# Minibinder design against a bacterial class I SAM-dependent methyltransferase

The target is a bacterial class I SAM-dependent methyltransferase, possibly a single domain of it.

Target sequence: VRQDVRDQYAKGRHVLNLFSYTGAFSVIAASEASSTTSVDLANRSRSLTEENFGLNAIDPKSQYIYVMDTFDFYKYAARHGHSYDTIVIDPPSFARNKKRTFSVQKDYDKLITGALNILSSEGTLLLCTNASVYPLKQFKNTIKKTLEESGVDYELTEVMGLPKDFKTHPHYKPSKYLKAVFVNIRH

Starting binder sequence: LTLEFAGIEINIPADADDEEAVFQAGSAYYDRVVSLLDESDGHISEEVFDRLRREHEELLRKIEDSDLDEETKEMLMEFFNELFDFLEEMR

This is the structural model for those sequences.
């Protein structure tokens, strides 16, 4: 287990896990986090996440789980004054519902700016993508451009592929094209 | 290299930066997939979809047979397959 990575993103923090799917990041974080919140549009994500918490001896009722579109959640959290110390963003390459169509190539900047509105003043973003046509250099450029246009102070640290401790979760298989970037933000 | 799908052309310039070319080609295919879904409101007939599948398969063959390096071919083919699968799921 890479303890320094978990210390950087979870220990003592309110962790928000967007596009949480099975809740893998939340389960890993929960042992050290002050709280975890998991958000996914799929109804099945709730039951999978609750099961994975239970399998890891974590009471699912002690954690927050929302079945919501991420952009709707941004509005909900902002309206209620919720703030998070670490926000994990790991979207699918594409998604479509009745309200909107999402693409990592076109819309990742909106994921970032929305997250900034609910990120604590000294917070961390863990930004991921699996899209094969989104090379790390362009991904980093989008992140930097978005943050510079938002006027925040930031320090970007890249992680190629997932840390080894993420590989221990059942059914989680990193793709050949997975990119992960940590961003420490002061705003 | 010129690829065709659903009535549009997707151009991969010979002199373009490979990363930028891959990114732009992916965006063009995505835009067309979204427009197809918007035009059809989720009612693409089986006949039309079969034609789109054949066009997609021809597009993949052109990429495979092209002078692009192997890594670039893999990136494009993987992404276009993901997009076509997305179209199939949403139609």
């Amino acid at each position: 287990v890479r303890q320094d990575v978990r210390d950087q993103y979870a220990k003592g923090r309110h962790v928000l896990n967007l596009f949480s799917y099975t809740g893998a990041f939340s389960v890993i974080a929960a042992s050290e986090a002050s709280s975890t919140t998991s958000v996914d549009l799929a109804n099945r994500s709730r039951s999978l996440t609750e099961e994975n918490f239970g399998l890891n001896a974590i009471d699912p009722k002690s954690q927050y789980i929302y079945v919501m579109d991420t952009f709707d959640f941004y509005k909900y959290a902002a309206r209620h004054g919720h703030s998070y110390d670490t926000i994990v963003i790991d979207p699918p390459s594409f998604a479509r519902n009745k309200k909107r169509t999402f693409s990592v190539q076109k819309d990742y900047d909106k994921l970032i700016t929305g997250a900034l509105n609910i990120l604590s003043s000294e917070g961390t973003l863990l930004l991921c993508t699996n899209a094969s046509v989104y090379p790390l250099k362009q991904f980093k450029n989008t992140i930097k451009k978005t943050l510079e246009e938002s006027g925040v102070d930031y320090e970007l640290t890249e992680v190629m592929g997932l840390p080894k401790d993420f590989k221990t979760h059942p059914h989680y298989k990193p793709s050949k094209y997975l990119k992960a970037v940590f961003v420490n933000i002061r705003h | 290299l010129t690829l065709e799908f659903a009535g549009i052309e997707i151009n991969i310039p010979a002199d373009a930066d490979d990363e930028e070319a891959v990114f732009q080609a992916g965006s063009a295919y995505y835009d067309r997939v979204v427009s197809l879904l918007d035009e059809s409101d989720g009612h693409i007939s089986e006949e039309v979809f079969d034609r789109l599948r054949r066009e997609h398969e021809e597009l993949l063959r052109k990429i495979e047979d092209s002078d692009l390096d192997e890594e670039t071919k893999e990136m494009l083919m993987e992404f276009f397959n993901e997009l076509f699968d997305f179209l199939e799921e949403m139609r």

All structures and outcomes here are computed rather than measured, and real binding may differ.

## 1. Positions 22, 38 and 76

The first variant changes the binder's valine 22 to tyrosine and aspartate 38 to glutamate in helix 1, and leucine 76 to phenylalanine in helix 3. The model cannot place the starting design reliably on the target, so these residues have no known partners.

The calculation disfavors the variant, and the starting design remains the running best. The binding position is still uncertain, leaving no contacts to explain the result.

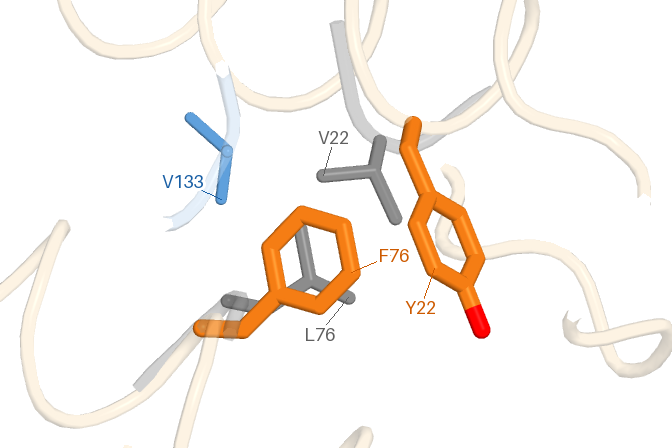
Valine 22 to tyrosine and leucine 76 to phenylalanine near target Val133, with old side chains in gray, new ones in orange and target residues in blue. Each close-up shows one of several predicted models, with close polar atoms joined by dashes; a bond that most other predictions lack is treated as absent in the text.

## 2. Positions 22, 23 and 31

All the edits fall in helix 1: valine 22 to arginine, phenylalanine 23 to tyrosine and aspartate 31 to serine. Again, the old residues have no dependable contacts.

By the model, this variant is less likely to bind, and it is dropped. It makes the helix more positive but finds no clear placement, so the cause is unknown.

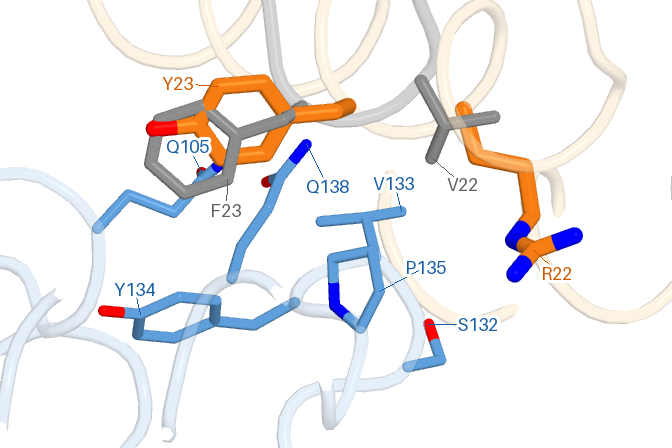
Phenylalanine 23 to tyrosine and valine 22 to arginine, with target Gln105, Ser132 to Pro135 and Gln138.

## 3. Positions 20, 37 and 86

Helix 1 takes glutamate 20 to leucine and leucine 37 to glutamine, while helix 3 takes phenylalanine 86 to tyrosine. None has an established partner yet.

Predicted affinity falls, and the starting design stays. With the complex still ill defined, no single edit can be blamed.

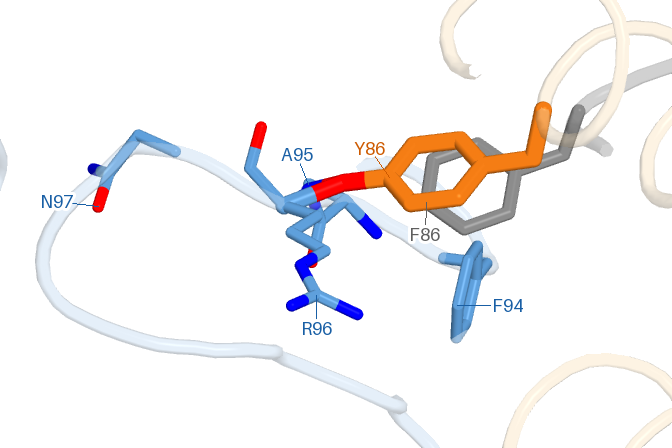
Phenylalanine 86 to tyrosine, with target Phe94, Ala95, Arg96 and Asn97.

## 4. Positions 19, 34 and 78

This variant combines glutamate 19 to aspartate and valine 34 to phenylalanine in helix 1 with glutamate 78 to aspartate in helix 3. The old side chains have no assignable contacts.

The calculation strongly favors it, and it becomes the running best. The binder now has a defined position. Asp19 rests against target Pro135, and Phe34 lies against the target's Phe94, Arg96 and Thr101. Asp78 forms a salt bridge with target Lys176 and both hydrogen-bonds to and packs against target Tyr177.

The phenyl ring plausibly covers strand surface that valine cannot reach, while the shorter acid may hold its charge at a better distance from its partners. Their separate contributions are unknown.

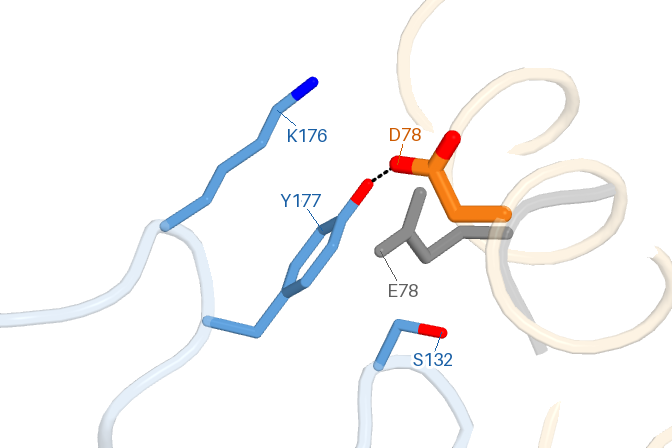
Glutamate 78 to aspartate, with target Ser132, Lys176 and Tyr177.

## 5. Positions 27, 30 and 75

The edits are serine 27 to methionine and tyrosine 30 to threonine in helix 1, and methionine 75 to arginine in helix 3. Ser27 has a backbone hydrogen bond to target Gln105, and Tyr30 lies against the target's Phe94, Ser103 and Lys106. Met75 touches target Ser132 and Tyr177, with a backbone hydrogen bond to the serine.

Predicted affinity rises, and all three edits are carried forward. Met27 keeps the backbone bond and adds packing against target Gln105 and Lys106. Arg75 preserves methionine's contacts and adds a hydrogen bond to the backbone of target Ser132. Thr30 only grazes target Ser103 and Gln105. Nearby, binder Phe34 trades target Arg96 for Phe102, and binder Phe86 gains target Ala95.

Arginine may suit its site because it pairs a long nonpolar stem with a hydrogen-bonding tip, though the gain belongs to the whole set.

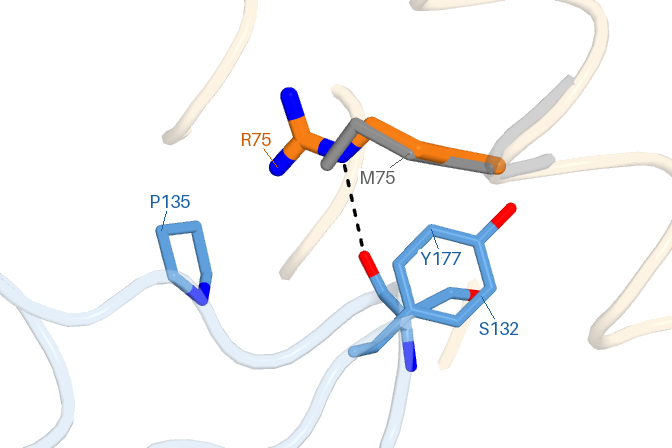
Methionine 75 to arginine, with target Ser132, Pro135 and Tyr177.

## 6. Positions 31, 74 and 86

Here the edits are aspartate 31 to arginine, glutamate 74 to aspartate and phenylalanine 86 to leucine. Asp31 forms a salt bridge with target Lys106, and Glu74 with target Lys176. Phe86, in helix 3, covers the target strand from Phe94 to Arg96.

The variant is far less likely to bind, by the model, and is set aside. The binder no longer settles in a reliable position. Arginine would bring a positive charge toward a lysine, the shorter acid may not reach its partner, and leucine offers less flat surface than a ring. Any of these could contribute.

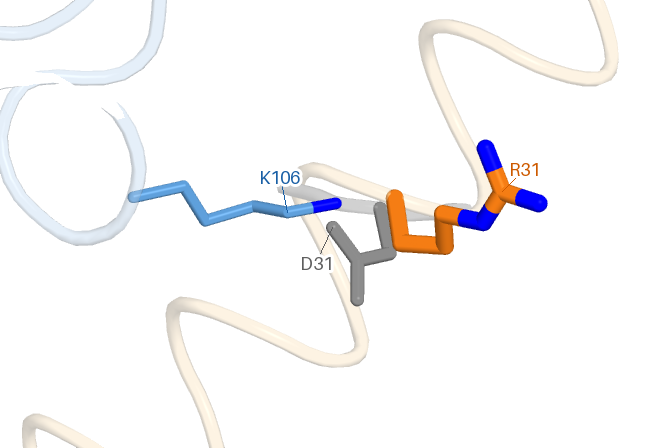
Aspartate 31 to arginine beside target Lys106, with the variant overlaid on the earlier design's pose.

## 7. Position 23

The only edit is phenylalanine 23 to tyrosine, in helix 1. Phe23 has a backbone hydrogen bond to target Gln105 and packs against that residue and the target's Tyr134, Pro135 and Gln138.

The edit is expected to help and joins the running best. Tyr23 keeps these contacts except for the packing against Gln105. Binder Glu74 gains a backbone hydrogen bond with target Tyr177, while binder Met27 loses its bond to target Gln105.

The hydroxyl has no identified bonding partner, so the reason is unclear, although it may suit these partly polar surroundings. The same edit appears in the disfavored variant 2, which shows that a combination says little about each member.

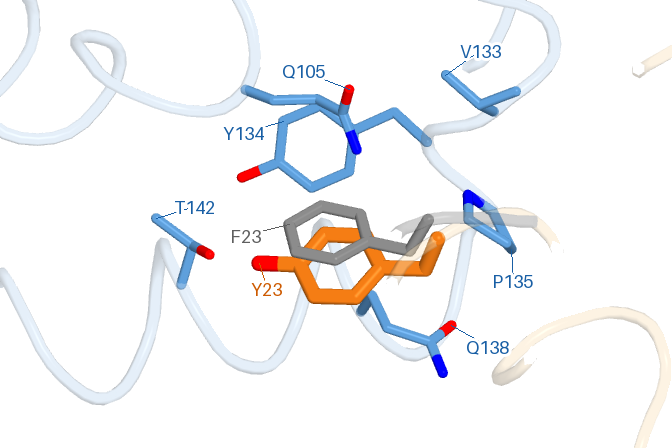
Phenylalanine 23 to tyrosine, with target Gln105, Val133, Tyr134, Pro135, Gln138 and Thr142.

## 8. Positions 1, 38 and 44

This variant carries leucine 1 to methionine in the first strand, aspartate 38 to glutamate in helix 1 and isoleucine 44 to valine in a loop. None of the old residues touches the target consistently.

It is favored by the calculation and becomes the running best. The new residues also stay clear of the target, so contacts do not explain the gain. An effect on the binder's own fold is possible, since glutamate generally suits a helix better than aspartate.

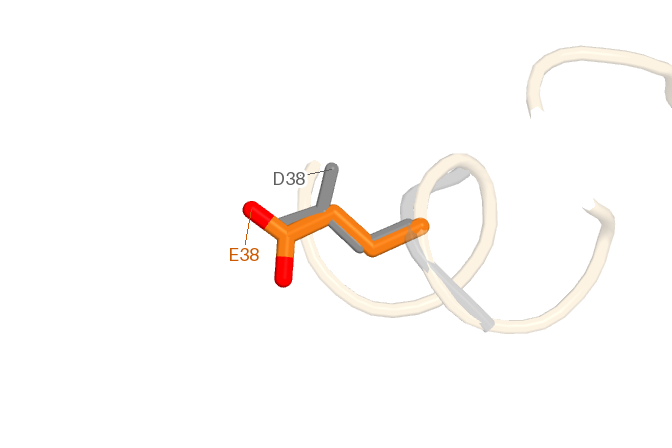
Aspartate 38 to glutamate, with no target residue close enough to draw.

## 9. Positions 20, 43 and 89

The edits are glutamate 20 to aspartate, histidine 43 to arginine in a loop, and glutamate 89 to alanine in helix 3. Only Glu20, in helix 1, engages the target, through a hydrogen bond to Gln138.

Predicted affinity is about level, and the running best stands. Asp20 just brushes target Gln138, and the other positions remain out of contact. The hydrogen bond therefore seems to matter little here.

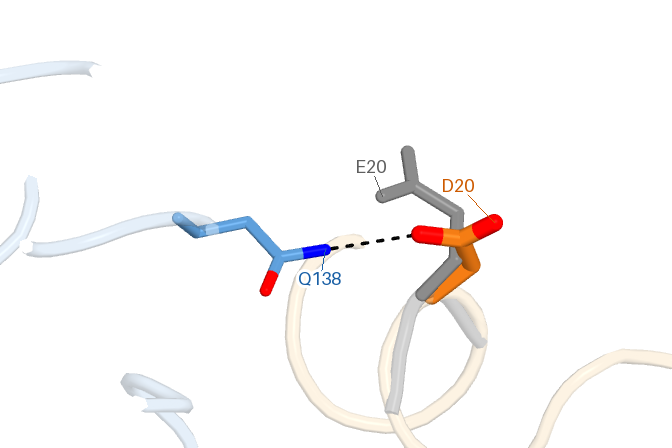
Glutamate 20 to aspartate, with target Gln138.

## 10. Positions 19, 83 and 90

Aspartate 19 to serine in helix 1 comes with leucine 83 to phenylalanine and methionine 90 to glutamine in helix 3. The old residues pack against the target's Pro135, Phe94 and Arg96, respectively.

The set is expected to hurt and is not kept. Ser19 retains target Pro135 and adds a hydrogen bond to target Gln138, Phe83 still meets target Phe94, and binder Met27 regains its backbone bond to target Gln105. However, Gln90 hardly reaches target Arg96, binder Phe86 loses target Thr101, and binder Arg75 comes near the similarly charged target Lys179.

Looser packing along the strands and charge repulsion may outweigh the added hydrogen bonds.

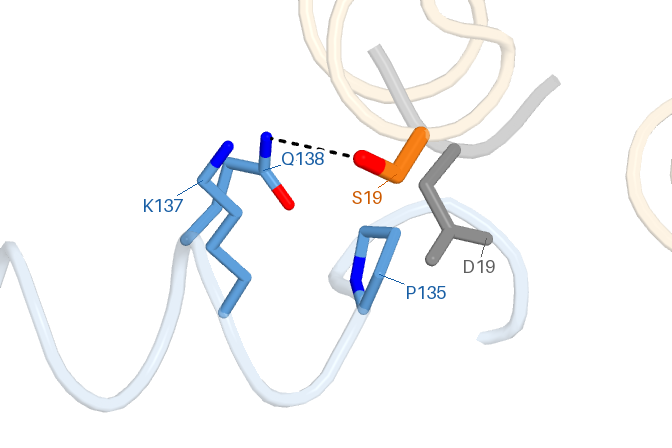
Aspartate 19 to serine, with target Pro135, Lys137 and Gln138.

## 11. Positions 14, 20 and 56

Glutamate 20 to aspartate returns, with alanine 14 to aspartate in a loop and histidine 56 to lysine in helix 2. Glu20 bonds to target Gln138, while the others have no regular partner.

The calculation shows no clear preference, so the edits are left out. Asp20 keeps the hydrogen bond this time, and the new charges at 14 and 56 stay off the interface. Binder Thr30 loses its packing against target Lys106 at no evident cost.

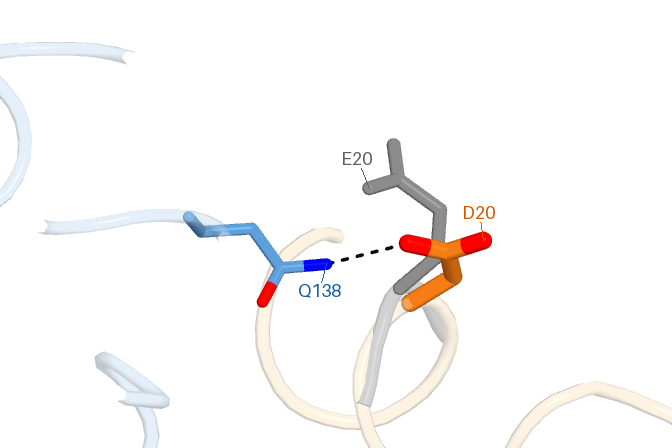
Glutamate 20 to aspartate near target Gln138, with the old binder overlaid on the new pose.

## 12. Positions 20, 33 and 37

Helix 1 receives glutamate 20 to aspartate, valine 33 to alanine and leucine 37 to isoleucine. Glu20 bonds to target Gln138, Val33 has no lasting contact, and Leu37 skims target Arg96.

By the model, binding is about as likely as before, and the running best is unchanged. Asp20 holds the bond, Ala33 stays clear and Ile37 makes the same light touch. Either acid appears acceptable at position 20.

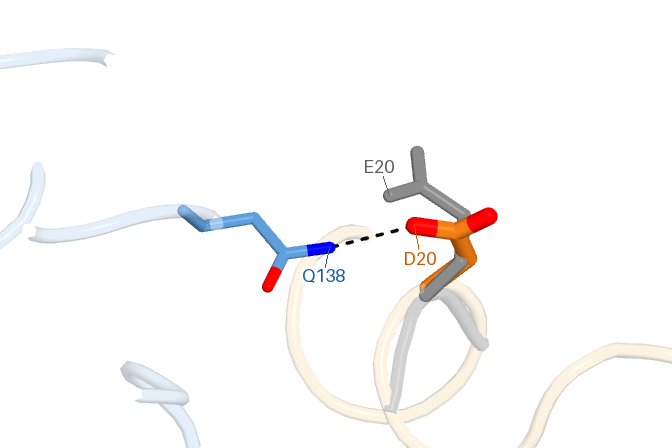
The glutamate 20 to aspartate edit beside target Gln138.

## 13. Positions 2, 12 and 51

This variant has threonine 2 to isoleucine and isoleucine 12 to valine in the binder's strands, plus arginine 51 to glutamine in helix 2. All lie outside the interface.

Predicted affinity hardly moves, and nothing is carried forward. The replacements make no steady target contacts either, which probably accounts for the indifference.

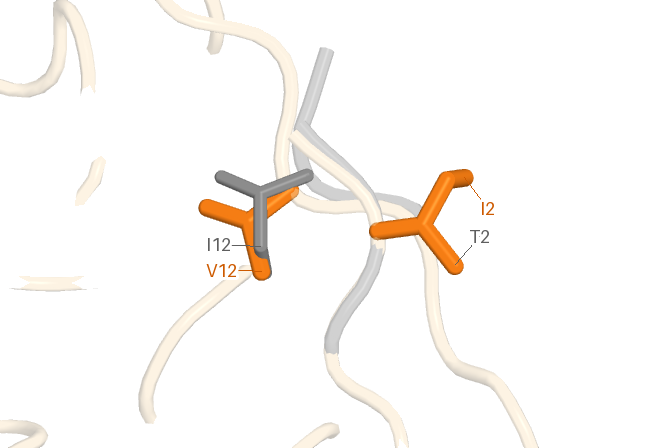
Threonine 2 to isoleucine and isoleucine 12 to valine, with no target residue near enough to show.

## 14. Positions 20, 23 and 26

The edits, all in helix 1, are glutamate 20 to glutamine, tyrosine 23 to phenylalanine and glycine 26 to glutamate. Glu20 bonds to target Gln138. Tyr23 lies against the target's Tyr134, Pro135 and Gln138, with a backbone bond to Gln105. Gly26 sits in slight contact with target Gln105 and Val133.

The calculation strongly disfavors this variant, and the running best stays. Glu26 hydrogen-bonds to target Gln105, but Gln20 loses contact and Phe23 retains only packing against target Gln105 and Gln138. Binder Asp19 and Val22 leave target Pro135 and Val133, and binder Glu74 loses its salt bridge. Binder Asp19 and Arg75 pick up bonds to target Gln138, and Arg75 also meets target Pro135.

This rearrangement suggests that a long side chain at 26 displaces the helix. Undoing the tyrosine edit from variant 7 probably adds to the cost.

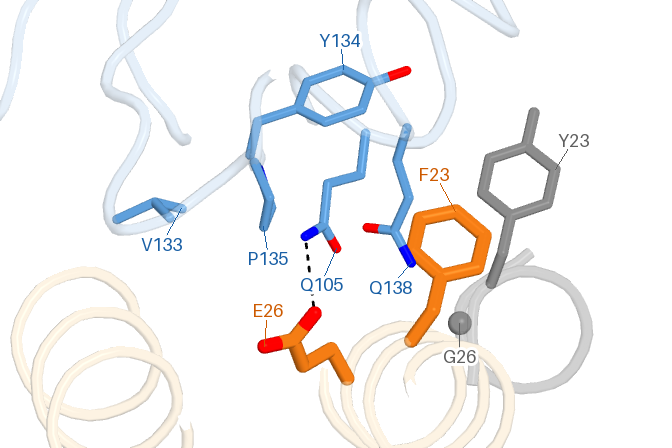
Tyrosine 23 to phenylalanine and glycine 26 to glutamate, with target Gln105, Val133, Tyr134, Pro135 and Gln138.

## 15. Position 2

Threonine 2 to isoleucine is now tried alone. Thr2 sits in the first strand, without a target partner.

The edit is expected neither to help nor to hurt, and is not adopted. Ile2 also stays out of contact, in keeping with variant 13.

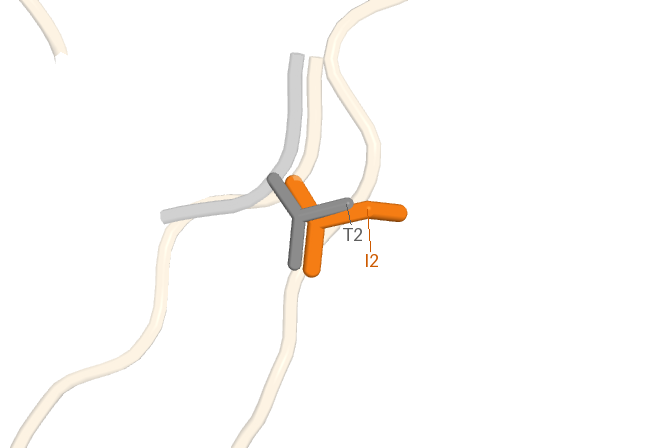
Threonine 2 to isoleucine, with no target residue in drawing range.

## 16. Positions 19, 31 and 86

The variant combines aspartate 19 to serine, aspartate 31 to glycine and phenylalanine 86 to lysine. Asp19 touches target Pro135, Asp31 pairs with target Lys106, and Phe86 covers the target's Phe94, Ala95, Arg96 and Thr101.

Predicted affinity falls sharply, so the running best is retained. The model can no longer place the binder with confidence. Glycine removes the salt-bridging group and may loosen helix 1, while lysine replaces a packing ring with a positive charge near target Arg96.

Variant 10 keeps a defined position with Ser19, which points toward 31 and 86. As in variant 6, those two change together and cannot be separated.

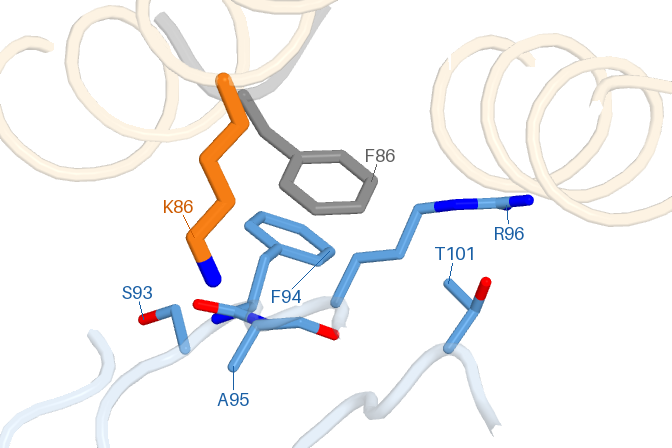
Phenylalanine 86 to lysine near target Ser93 to Arg96 and Thr101, with the variant overlaid on the earlier design's pose.

## 17. Positions 30, 74 and 82

Threonine 30 to leucine in helix 1 accompanies glutamate 74 to tyrosine and glutamate 82 to glycine in helix 3. Thr30 packs against target Phe94 and Lys106. Glu74 has a salt bridge with target Lys176 and a backbone bond with target Tyr177. Glu82 hydrogen-bonds to target Ser93 and lies against target Phe94.

By the model, the variant is much less likely to bind, and it is discarded. Leu30 touches target Ser103 and Lys106, Tyr74 only packs against target Tyr177, and Gly82 scarcely meets target Phe94. Binder Asp78 also loses its salt bridge to target Lys176, Tyr23 its backbone bond, and Arg75 its packing against target Ser132.

Binder Glu71 takes over Lys176, Asp78 bonds to target Ser132 and Phe79 reaches target Gln105, but these apparently do not compensate. The likely costs are a disrupted charge network and thinner coverage of target Phe94.

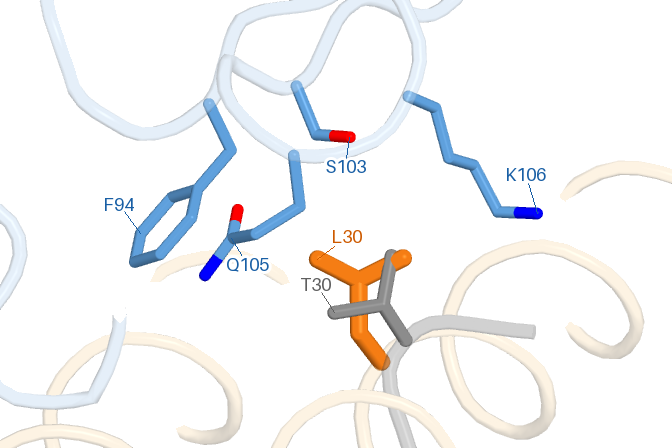
Threonine 30 to leucine, with target Phe94, Ser103, Gln105 and Lys106.

## The overall best design

Variant 8 is the best overall, carrying the edits of variants 4, 5, 7 and 8. The calculation favors it far above the starting design and places it confidently, with helices 1 and 3 against the target.

Final binder sequence: MTLEFAGIEINIPADADDDEAVYQAGMAYTDRVFSLLEESDGHVSEEVFDRLRREHEELLRKIEDSDLDEETKERLMDFFNELFDFLEEMR

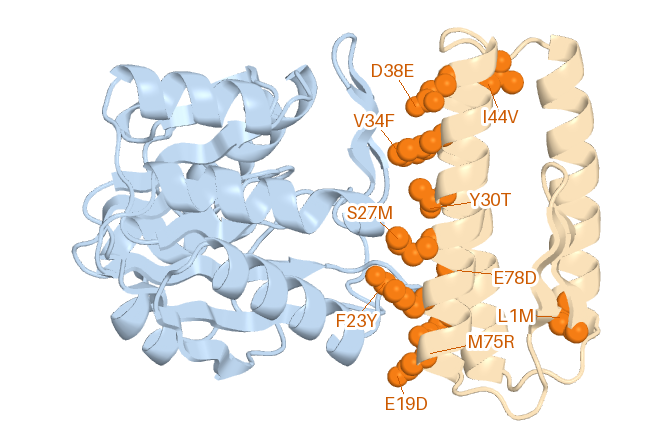
The whole final complex, with the target in pale blue, the binder in pale orange and side chains that differ from the start as orange spheres.

## What the target wants from a binder

The predictions favor nonpolar coverage of the target strands around Phe94. Binder Phe34 and Phe86 supply broad aromatic surfaces, supported by Thr30, Phe79 and Leu83, with Met90 against target Arg96. Binder Glu82 adds packing and a hydrogen bond to target Ser93.

They also favor acids facing the target's lysines: binder Asp31 for Lys106, and binder Glu74 and Asp78 for Lys176. Along the target loop from Ser132 to Pro135, the preferred binder has Arg75 bonding to the backbone, Asp19 and Val22 packing, and tyrosine rather than phenylalanine at 23. Binder Met27 lies against target Gln105 and Lys106. Position 20 accepts either acid, and most edits away from the interface make little predicted difference.

The calculation disfavors combinations that remove the acids at binder positions 31, 74 or 82, replace the ring at 86, put a long side chain at 26 or loosen packing near target Arg96. These warnings come from grouped edits, so each is an inference. In these predictions, a new hydrogen bond does not make up for disturbing the existing packing and salt bridges.